The target is an antibiotic biosynthesis monooxygenase from Alphaproteobacteria.

Target sequence: MIHQLNIIARIAPHPTHYNKAREAICEIIEQTRAEPGCMEFRLSENAQDGTLYLYEEWRDEAALASHHDQPYTRAVFEAYRDWLAEEPQILHLRPVR

Starting antibody Fv, with each chain numbered sequentially: VH: QVQLQESGPGLVKPSETLSLTCTVSGFSLSDAALHWVRQAPGKGLEWLGVINGSSIKFYNTPFTSRLTISVDTSKNQFSLKLSSVTAADTAVYYCARQKDYGIDHWGQGTLVTVSS VL: EIVLTQSPDFQSVTPKEKVTITCRASQSVSSRLHWYQQKPDQSPKLLIKHASTLESGIPSRFSGSGSGTDFTLTINSLEAEDAATYYCQQDKSRFGTFGQGTKLEIK

In silico complex, binder last:
């Protein structure tokens, strides 16, 4: 039985901070993927409506919590506080197949 | 130095399309957004829409069916088209830049009169 | 849609007086509220950004305060050149909006 977390985050920055918001995640991708419990960390964008989608897979809840405690992750959360036009939408997913 | 200059016809006939260009210089389009704002004679400021250098754009709700904003980064130009104009669309039209918080640079504006 | 309501619409003021202009948002804009000055026949000019930060080159007699829904622009010791129309603007939502304006005239 697999207890991994599958998460998609929808991130809606203001147009004036879109590039900054995208770069802030881009700058932590390599570090995040090097975390022992990180199984997937992939950023995609929908440029038509200015949204970012971050797909994540984590071994367990402890791995995700460790990621949220990393200084580089905390820096992204701090920056996003005033850059987002909408609250982030976080969906916890279950694999179908 | 940051510069913004609106250009286009000063007179447009009712039911036709108002078309404006904003030529910009002195800043990176990847780091900023451009607003279009208008002001009818003797009235307040009315926000029309915003676009960034990646062509991500949003329109004020009343204008969503008539307004098109675009960017050509190779020419440092932003464009506005407003279709089906009436006398109510007579205004000074501004293009204006936002880099962080607040719209910090404004063009001088161009008066567009909608008249038969 | 976030509606910004300014008060007063118009005020006749004497030089060296303290002037207070308010802006009320129909819902919270956190600190994403900015103030502009527009003199007759001129483009608007940014005065205060992010509720309380003075824009570079703006005299220190201007200040801003507030967060959420209630914001204030203060002109401490008004000068004759401050005769203008003042607008608040929010960009918390993707649809920026302006208040209706406050016109200040010198007595």
């Amino acid at each position: 039985m697999i207890h991994q977390l599958n998460i998609i985050a929808r991130i809606a920055p203001h147009p004036t901070h879109y590039n900054k918001a995208r770069e802030a995640i881009c700058e932590i991708i390599e570090q995040t993927r090097a975390e022992p419990g990180c199984m997937e960390f992939r950023l995609s964008e929908n440029a038509q409506d200015g949204t970012l989608y971050l797909y994540e897979e984590w071994r367990d809840e402890a791995a995700l919590a460790s990621h949220h405690d990393q200084p580089y992750t905390r820096a992204v959360f701090e920056a996003y506080r005033d850059w987002l036009a909408e609250e982030p939408q976080i969906l916890h997913l279950r694999p179908v197949r | 130095q940051v510069q913004l200059q609106e250009s286009g016809p000063g007179l447009v006939k009712p039911s036709e399309t108002l078309s404006l260009t904003c030529t910009v210089s002195g800043f990176s389009l990847s780091d900023a957004a451009l607003h279009w704002v208008r002001q009818a004679p003797g009235k307040g400021l009315e926000w029309l829409g915003v676009i960034n250098g990646s062509s991500i754009k949003f329109y004020n709700t009343p204008f969503t069916s008539r307004l098109t904003i675009s960017v050509d980064t190779s020419k440092n130009q932003f464009s506005l088209k407003l279709s089906s104009v009436t006398a109510a669309d007579t205004a000074v039209y501004y293009c204006a830049r936002q880099k962080d918080y607040g719209i910090d640079h404004w063009g001088q504006g161009t008066l567009v009169t909608v008249s038969s | 849609e976030i509606v910004l309501t300014q008060s007063p619409d118009f005020q006749s003021v004497t030089p060296k007086e303290k002037v207070t202009i308010t802006c009320r948002a129909s819902q919270s804009v956190s600190s994403r509220l900015h103030w502009y000055q527009q003199k007759p026949d001129q483009s608007p000019k940014l005065l205060i950004k992010h509720a309380s930060t003075l824009e570079s080159g703006i005299p220190s007699r201007f200040s801003g305060s507030g967060s959420g829904t209630d914001f204030t622009l203060t002109i401490n010791s008004l000068e004759a050149e401050d005769a203008a129309t003042y607008y608040c603007q929010q960009d918390k939502s993707r649809f920026g909006t302006f208040g209706q304006g406050t016109k200040l005239e010198i007595k």

Every structure and change in binding described here is a prediction, not a measurement.

## Trial 1

Heavy-chain Ser30 hydrogen-bonds through its backbone to target Asn19. Heavy-chain Val50 grazes target Pro15, and heavy-chain Asn52 bonds to that proline's backbone. Would ordering heavy-chain Ser30Ile/Val50Ala/Asn52Asp give a better binder than the parent, here the starting design?

No, predicted binding is far worse. No reliable bound structure emerges, so the contacts cannot show which edit is responsible.

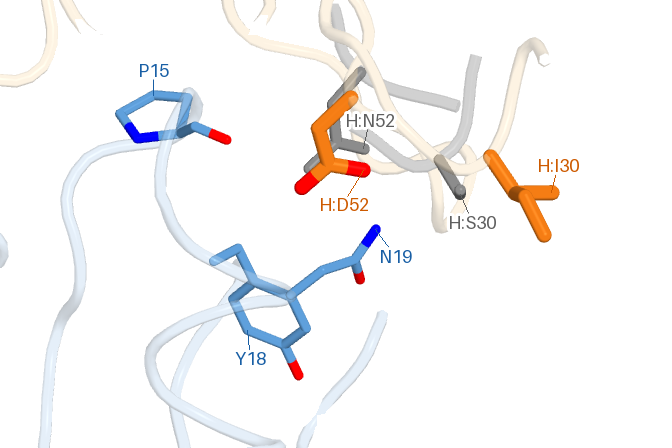
Heavy-chain Ser30Ile/Asn52Asp near target Pro15, Tyr18 and Asn19, with old side chains gray, new ones orange and target residues blue. These views use one predicted model apiece and draw its polar contacts as dashes; the text follows the consensus of the predictions, so the two can differ.

## Trial 2

Heavy-chain Gln98, in CDR-H3, rests against target Thr16. Can the Gln98Asn variant out-bind the parent?

Yes, it is predicted to, and it becomes the parent. Asn98 keeps the packing and adds a hydrogen bond to Thr16, probably because the shorter side chain places its amide better. Elsewhere, light-chain Arg32 replaces heavy-chain Asp100 in bonding to target His17, and light-chain His50 loses its bond to target Asp82.

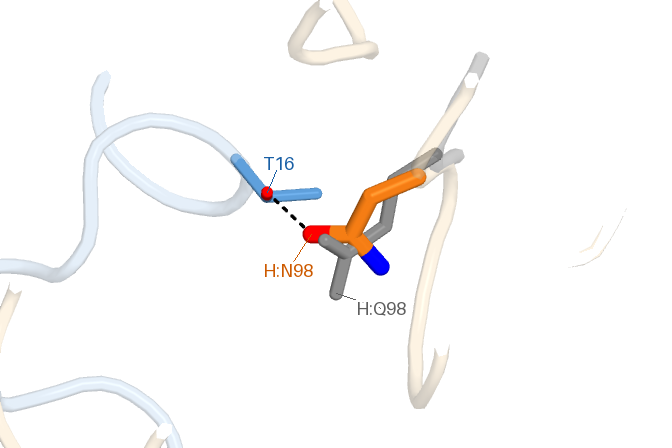
Heavy-chain Gln98Asn beside target Thr16.

## Trial 3

Heavy-chain Asn52, in CDR-H2, lies against target Pro15 and hydrogen-bonds to its backbone. Is the effect of Asn52Leu on affinity enhancing, neutral or detrimental?

Strongly detrimental, by prediction, and the complex cannot be placed with confidence. Leucine is similar in size but cannot donate a side-chain hydrogen bond, which suggests that the bond to the proline's carbonyl matters.

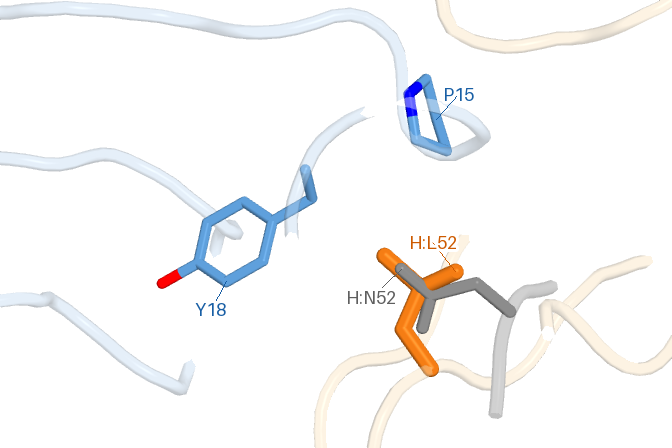
Heavy-chain Asn52Leu near target Pro15 and Tyr18.

## Trial 4

Heavy-chain Phe58 sits against target Pro15. Light-chain Arg32 leans on target His14 and bonds to His17 and the Asp82 backbone, while light-chain Ser93 skims target His14 and Ala85. Does heavy-chain Phe58His with light-chain Arg32Leu/Ser93Thr weaken binding?

No, it strengthens predicted binding, and all three edits carry forward. His58 and Thr93 keep their predecessors' contacts, while Leu32 trades the arginine's for packing against target Asp82. Light-chain His50 regains its bond to Asp82, and heavy-chain Ile56 reaches target Pro15. A better fit around Asp82 may contribute, but no edit is isolated.

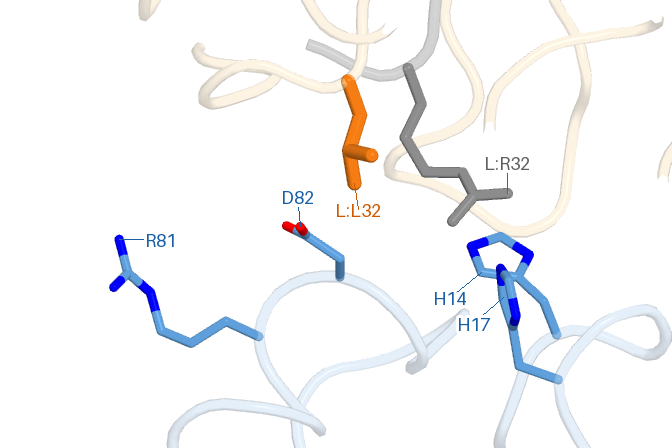
Light-chain Arg32Leu among target His14, His17, Arg81 and Asp82.

## Trial 5

Heavy-chain Lys99 brushes target Thr16, His17 and Lys20, and light-chain Leu32 packs against target Asp82. Would ordering heavy-chain Lys99Ser with light-chain Leu32His give a better binder?

No, a worse one is predicted. Ser99 stays peripheral, His32 hardly reaches Asp82, and light-chain Arg94 loses its salt bridge to target Glu86 while approaching the like-charged target Arg10. Looser packing and poorer charge pairing could both contribute.

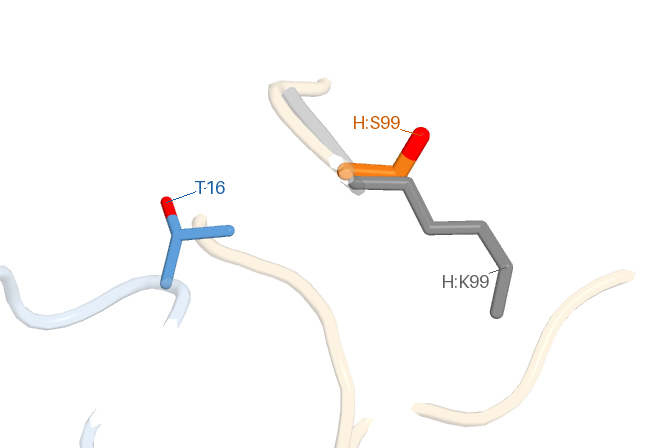
Heavy-chain Lys99Ser near target Thr16.

## Trial 6

Heavy-chain Asp100 lightly touches target Thr16, His17 and Lys20, while light-chain Leu32 rests on target Asp82. Can a variant pairing heavy-chain Asp100Leu with light-chain Leu32His out-bind the parent?

No, it falls far short in the prediction. Without a dependable bound structure, contacts offer no explanation, and the two edits' effects cannot be separated.

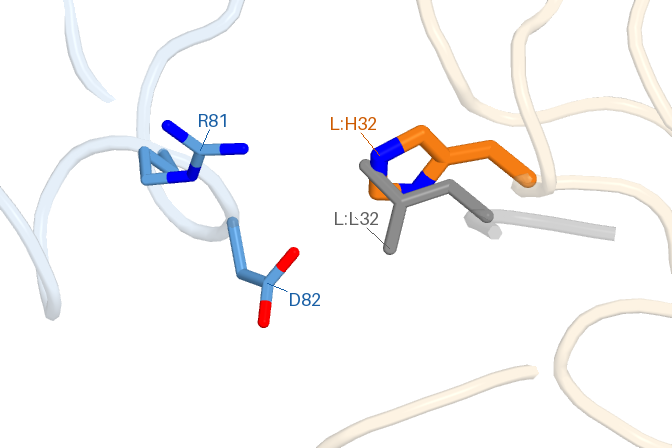
Light-chain Leu32His beside target Arg81 and Asp82.

## Trial 7

In the parent, heavy-chain Val50 in CDR-H2 now packs against target Pro15. How would you classify the effect of Val50Ala on affinity: enhancing, neutral or detrimental?

Detrimental, with a large computed loss. Ala50 makes no lasting target contact. Removing two methyl groups probably leaves a gap beside the proline ring, which may also account for part of the loss in trial 1.

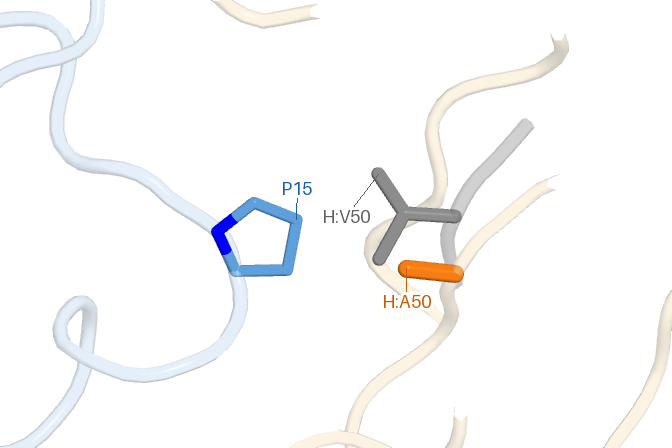
Heavy-chain Val50Ala beside target Pro15.

## Trial 8

Neither heavy-chain Ser54 in CDR-H2 nor light-chain Gly96 in CDR-L3 contacts the target consistently. Does heavy-chain Ser54Asn with light-chain Gly96Ala weaken binding?

No, modelled binding improves, and this variant becomes the parent. Asn54 hydrogen-bonds to target Asn19, and heavy-chain Ala33 gains packing against target Pro15. The amide's longer reach is a plausible reason, although Ala96, still without steady contact, could help by shaping its loop.

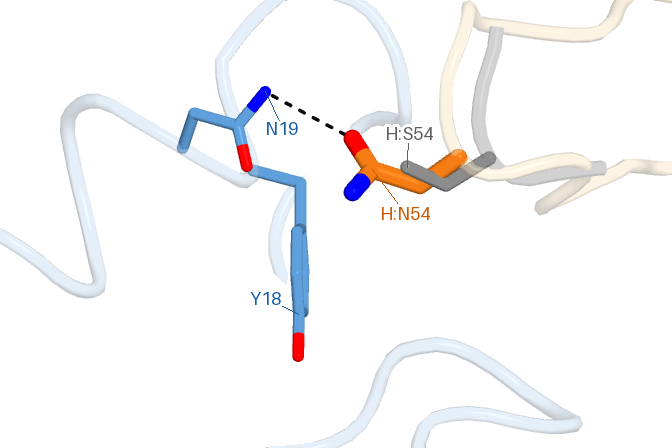
Heavy-chain Ser54Asn near target Tyr18 and Asn19.

## Trial 9

Heavy-chain Ala32 grazes target Thr16. Heavy-chain Tyr101 and light-chain His50 both hydrogen-bond to target Asp82, and the tyrosine also packs against it. Would ordering heavy-chain Ala32Gln/Tyr101Asn with light-chain His50Tyr give a better binder?

No, expect a much worse one. Gln32 remains marginal, Asn101 bonds to target His17 and the Asp82 backbone, and Tyr50 scarcely meets Asp82. The new bonds apparently cannot replace the hold on the aspartate's side chain.

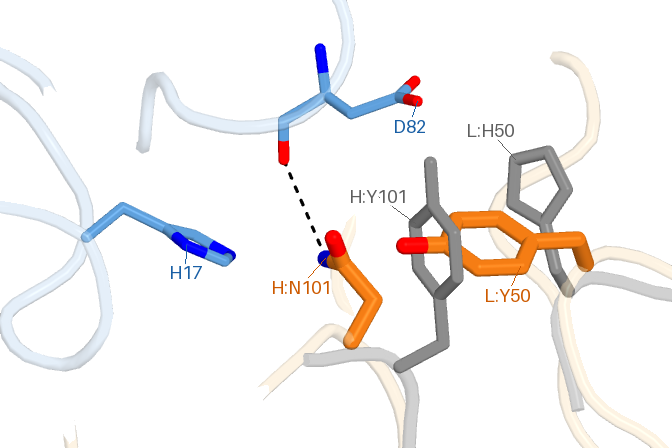
Heavy-chain Tyr101Asn and light-chain His50Tyr near target His17 and Asp82.

## Trial 10

Heavy-chain Asp100 skims target Thr16 and His17, and the backbone of light-chain Asp91 bonds to target His14. Can heavy-chain Asp100Thr with light-chain Asp91Lys out-bind the parent?

No, its predicted binding is far weaker. Lys91 keeps the backbone bond and Thr100 adds one to target His17, though heavy-chain Ala33 slips off target Pro15. These contacts explain little. Losing two negative charges and adding a positive one may unsettle the binder's loops.

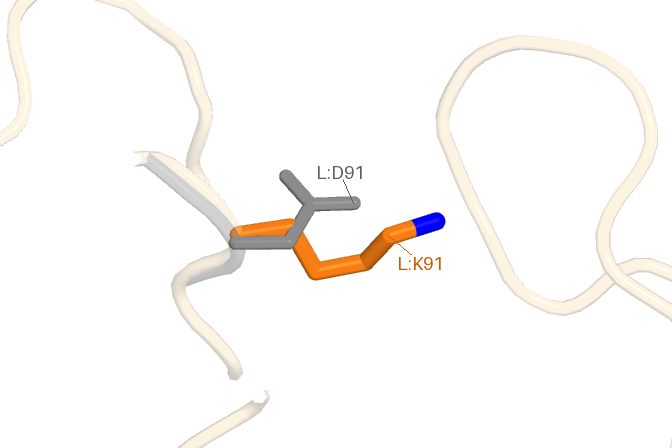
Close-up of light-chain Asp91Lys.

## Trial 11

Heavy-chain Asn54 bonds to target Asn19, light-chain Leu32 rests on target Asp82, and light-chain Arg94 forms a salt bridge with target Glu86. Is heavy-chain Asn54Leu with light-chain Leu32His/Arg94Ile enhancing, neutral or detrimental?

Detrimental to computed affinity. Leu54 now packs against target Tyr18 and Ile94 against target Ala85, while His32 only brushes Asp82 and light-chain His50 loses its bond there. The added nonpolar contacts seem not to repay the lost polar ones.

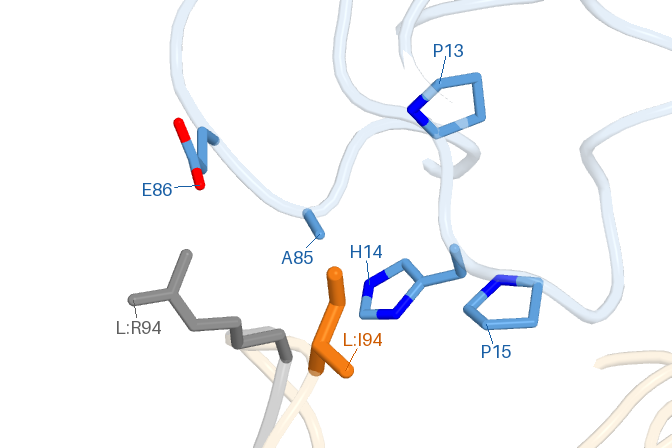
Light-chain Arg94Ile near target Pro13, His14, Pro15, Ala85 and Glu86.

## Trial 12

Heavy-chain Asn52 holds target Pro15 by packing and a bond to its backbone, and heavy-chain Asn54 bonds to target Asn19. Does Asn52Met/Asn54Thr weaken binding?

Yes, the predicted drop is large. Met52 lies against target Pro15 and Tyr18 without the bond, and Thr54 has no stable contact. The binder shifts, gaining hydrogen bonds elsewhere but losing those from heavy-chain Ser30 and Asn98. The replaced amides probably help hold it in register.

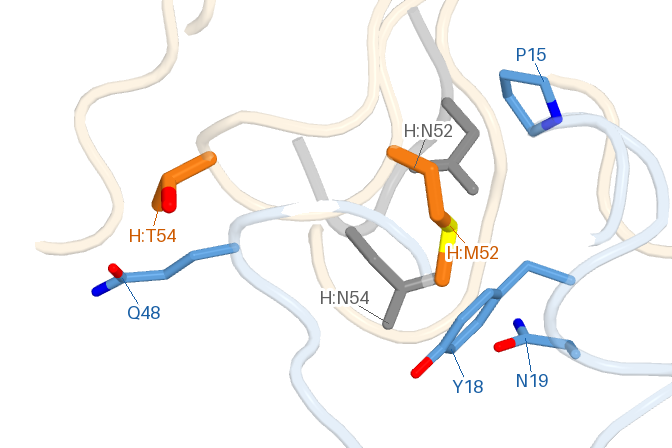
Heavy-chain Asn52Met/Asn54Thr near target Pro15, Tyr18, Asn19 and Gln48.

## Trial 13

Heavy-chain Ala33 nestles against target Pro15 and Thr16, while heavy-chain Asn54 and Tyr101 bond to target Asn19 and Asp82, respectively. Would ordering Ala33Ser/Asn54Ser/Tyr101Lys give a better binder?

No, it is modelled as far worse. Ser33 adds a hydrogen bond to Thr16 and Lys101 forms a salt bridge with Asp82, while Ser54 only grazes Asn19. Polar groups must shed water to pair up, so these gains may not cover the lost amide bond and tyrosine packing.

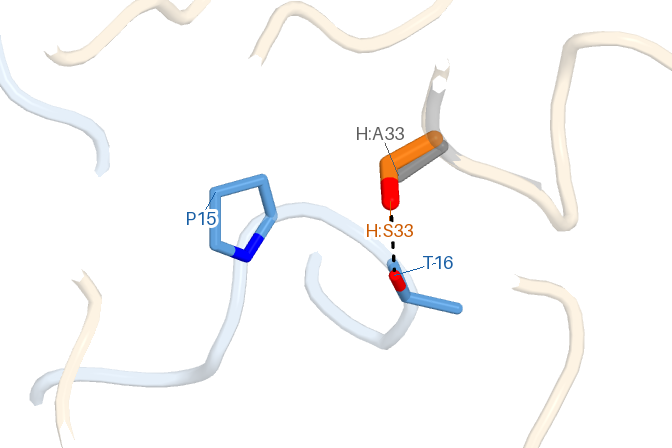
Heavy-chain Ala33Ser beside target Pro15 and Thr16.

## Trial 14

Heavy-chain Ser30, in CDR-H1, bonds through its backbone to target Asn19. Can the Ser30Glu variant out-bind the parent?

No, the prediction is roughly a tie, and the parent stays. Glu30 makes the same backbone bond, which likely explains why a larger, charged side chain is tolerated.

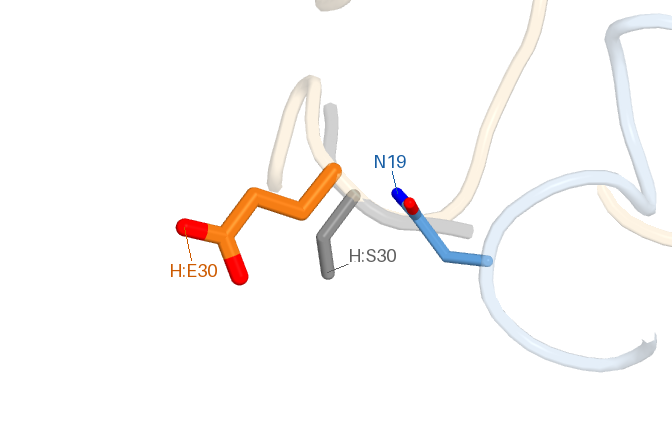
Heavy-chain Ser30Glu beside target Asn19.

## Trial 15

Heavy-chain Asn54 bonds to target Asn19, and light-chain Leu32 lies against target Asp82. How would you classify heavy-chain Asn54Ser with light-chain Leu32Trp: enhancing, neutral or detrimental?

Sharply detrimental to predicted affinity. Ser54 still bonds to Asn19, but Trp32 packs against target His14 instead. Heavy-chain Tyr101 loses its bond to Asp82, and heavy-chain Ile56 and His58 leave target Pro15, with His58 turning to target Asp49. The bulky indole may force this rearrangement, though it is not tested alone.

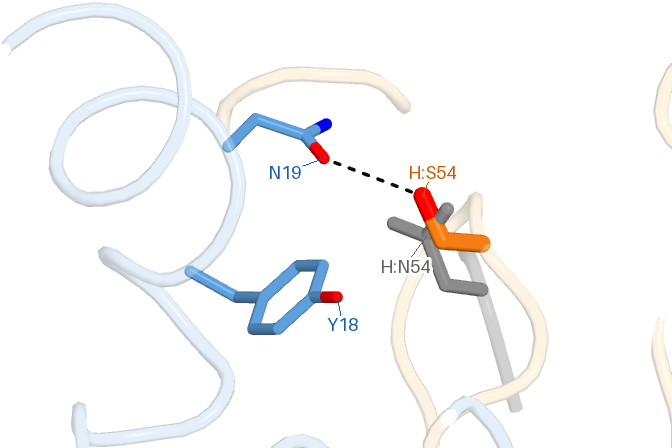
Heavy-chain Asn54Ser near target Tyr18 and Asn19.

## Trial 16

Heavy-chain Ala33, in CDR-H1, fits against target Pro15 and Thr16. Does Ala33Val weaken binding?

Yes, computed binding falls steeply. Val33 touches the same residues, but heavy-chain Asn98 loses both its bond and its packing with Thr16. The branched side chain probably crowds it out, and a new salt bridge from heavy-chain Asp100 to target Lys20 does not compensate.

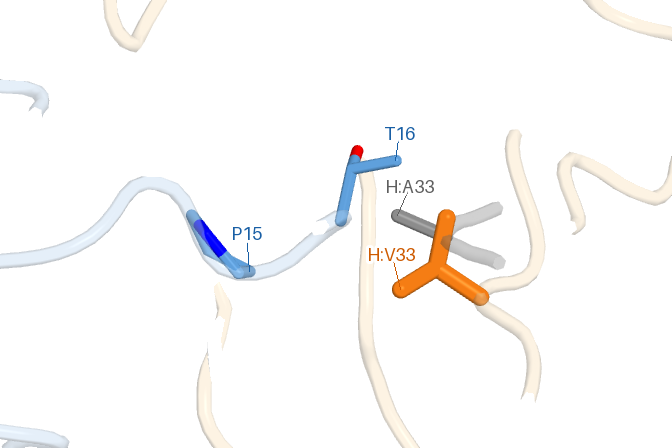
Heavy-chain Ala33Val beside target Pro15 and Thr16.

## Trial 17

Heavy-chain Asn54 and Asn98 bond to target Asn19 and Thr16, respectively, and light-chain Thr93 brushes target His14 and Ala85. Would ordering heavy-chain Asn54Thr/Asn98Tyr with light-chain Thr93Asn give a better binder?

No, a far worse one is predicted. Thr54 loses steady contact, Tyr98 packs against Thr16 without bonding, and heavy-chain Ala33 leaves target Pro15. Asn93 gains a backbone bond to His14, but the lost amide bonds likely outweigh it.

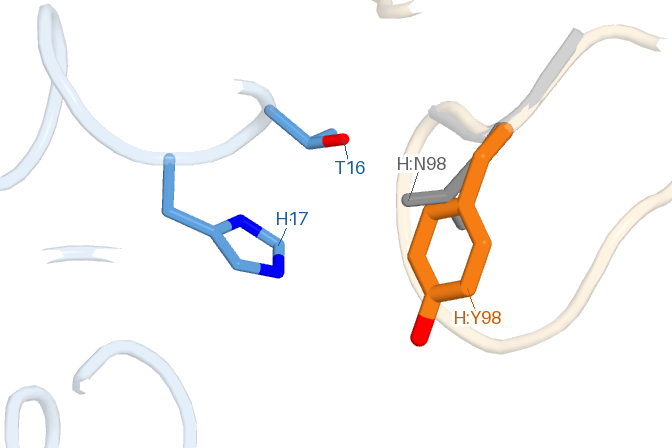
Heavy-chain Asn98Tyr near target Thr16 and His17.

## Trial 18

Heavy-chain Ala33 touches target Pro15 and Thr16, and heavy-chain Asn52 packs against the same proline and bonds to its backbone. Can the Ala33Phe/Asn52Phe variant out-bind the parent?

No, it is predicted to fall far short. No trustworthy bound arrangement is found, perhaps because two phenyl rings cannot fit where the binder closes around Pro15.

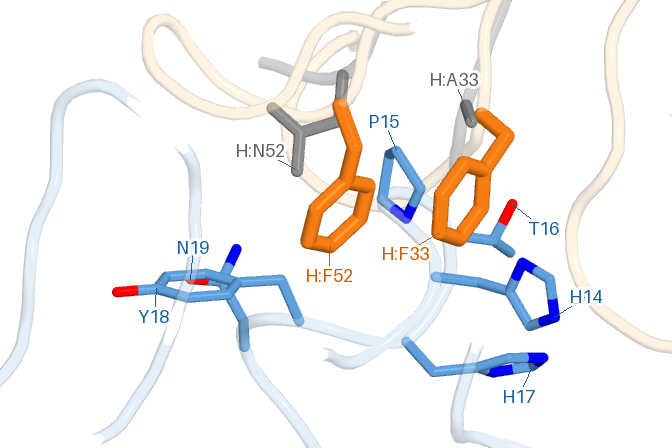
Heavy-chain Ala33Phe/Asn52Phe laid onto the parent's pose, beside target residues His14 through Asn19.

## The resulting design

The best design comes from trial 8 and is predicted to bind far better than the start, with a confidently modelled interface. It carries heavy-chain Ser54Asn/Phe58His/Gln98Asn and light-chain Arg32Leu/Ser93Thr/Gly96Ala.

Final sequence: VH: QVQLQESGPGLVKPSETLSLTCTVSGFSLSDAALHWVRQAPGKGLEWLGVINGNSIKHYNTPFTSRLTISVDTSKNQFSLKLSSVTAADTAVYYCARNKDYGIDHWGQGTLVTVSS VL: EIVLTQSPDFQSVTPKEKVTITCRASQSVSSLLHWYQQKPDQSPKLLIKHASTLESGIPSRFSGSGSGTDFTLTINSLEAEDAATYYCQQDKTRFATFGQGTKLEIK

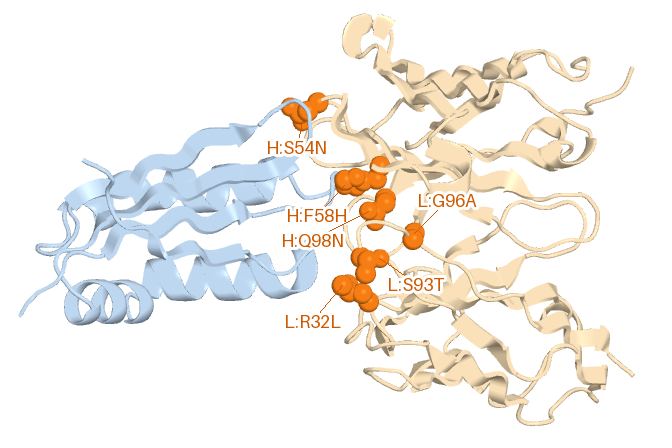
The whole final complex, with the target pale blue, the binder pale orange and side chains that differ from the start as orange spheres.

## What this target wants

The predictions favor a close fit around the target stretch from His14 to Asn19. Target Pro15 is enclosed by heavy-chain Ala33, Val50, Asn52, Ile56 and His58. Size appears critical here, since either enlarging Ala33 to valine or trimming Val50 to alanine is very costly.

Short amides are favored for the heavy-chain hydrogen bonds: Asn52 to the target Pro15 backbone, Asn98 to target Thr16 and, less certainly because it is never edited alone, Asn54 to target Asn19. Heavy-chain Ser30 bonds through its backbone and accepts glutamate. Light-chain Asp91 and Lys92 also use their backbones, to reach target His14, but this does not guarantee tolerance, as the variant containing Asp91Lys fares poorly.

At the second patch, the favored design meets target Asp82 with hydrogen bonds from heavy-chain Tyr101 and light-chain His50, plus packing from light-chain Leu32. It pairs target Glu86 with the positive light-chain Arg94. These preferences rest on combined edits.

The predictions argue against crowding target Pro15 and Thr16, replacing the bonding amides with hydrophobic side chains and, more tentatively, putting histidine or tryptophan at light-chain position 32. They also suggest that a new hydrogen bond or salt bridge is worth little when it costs the close fit already in place.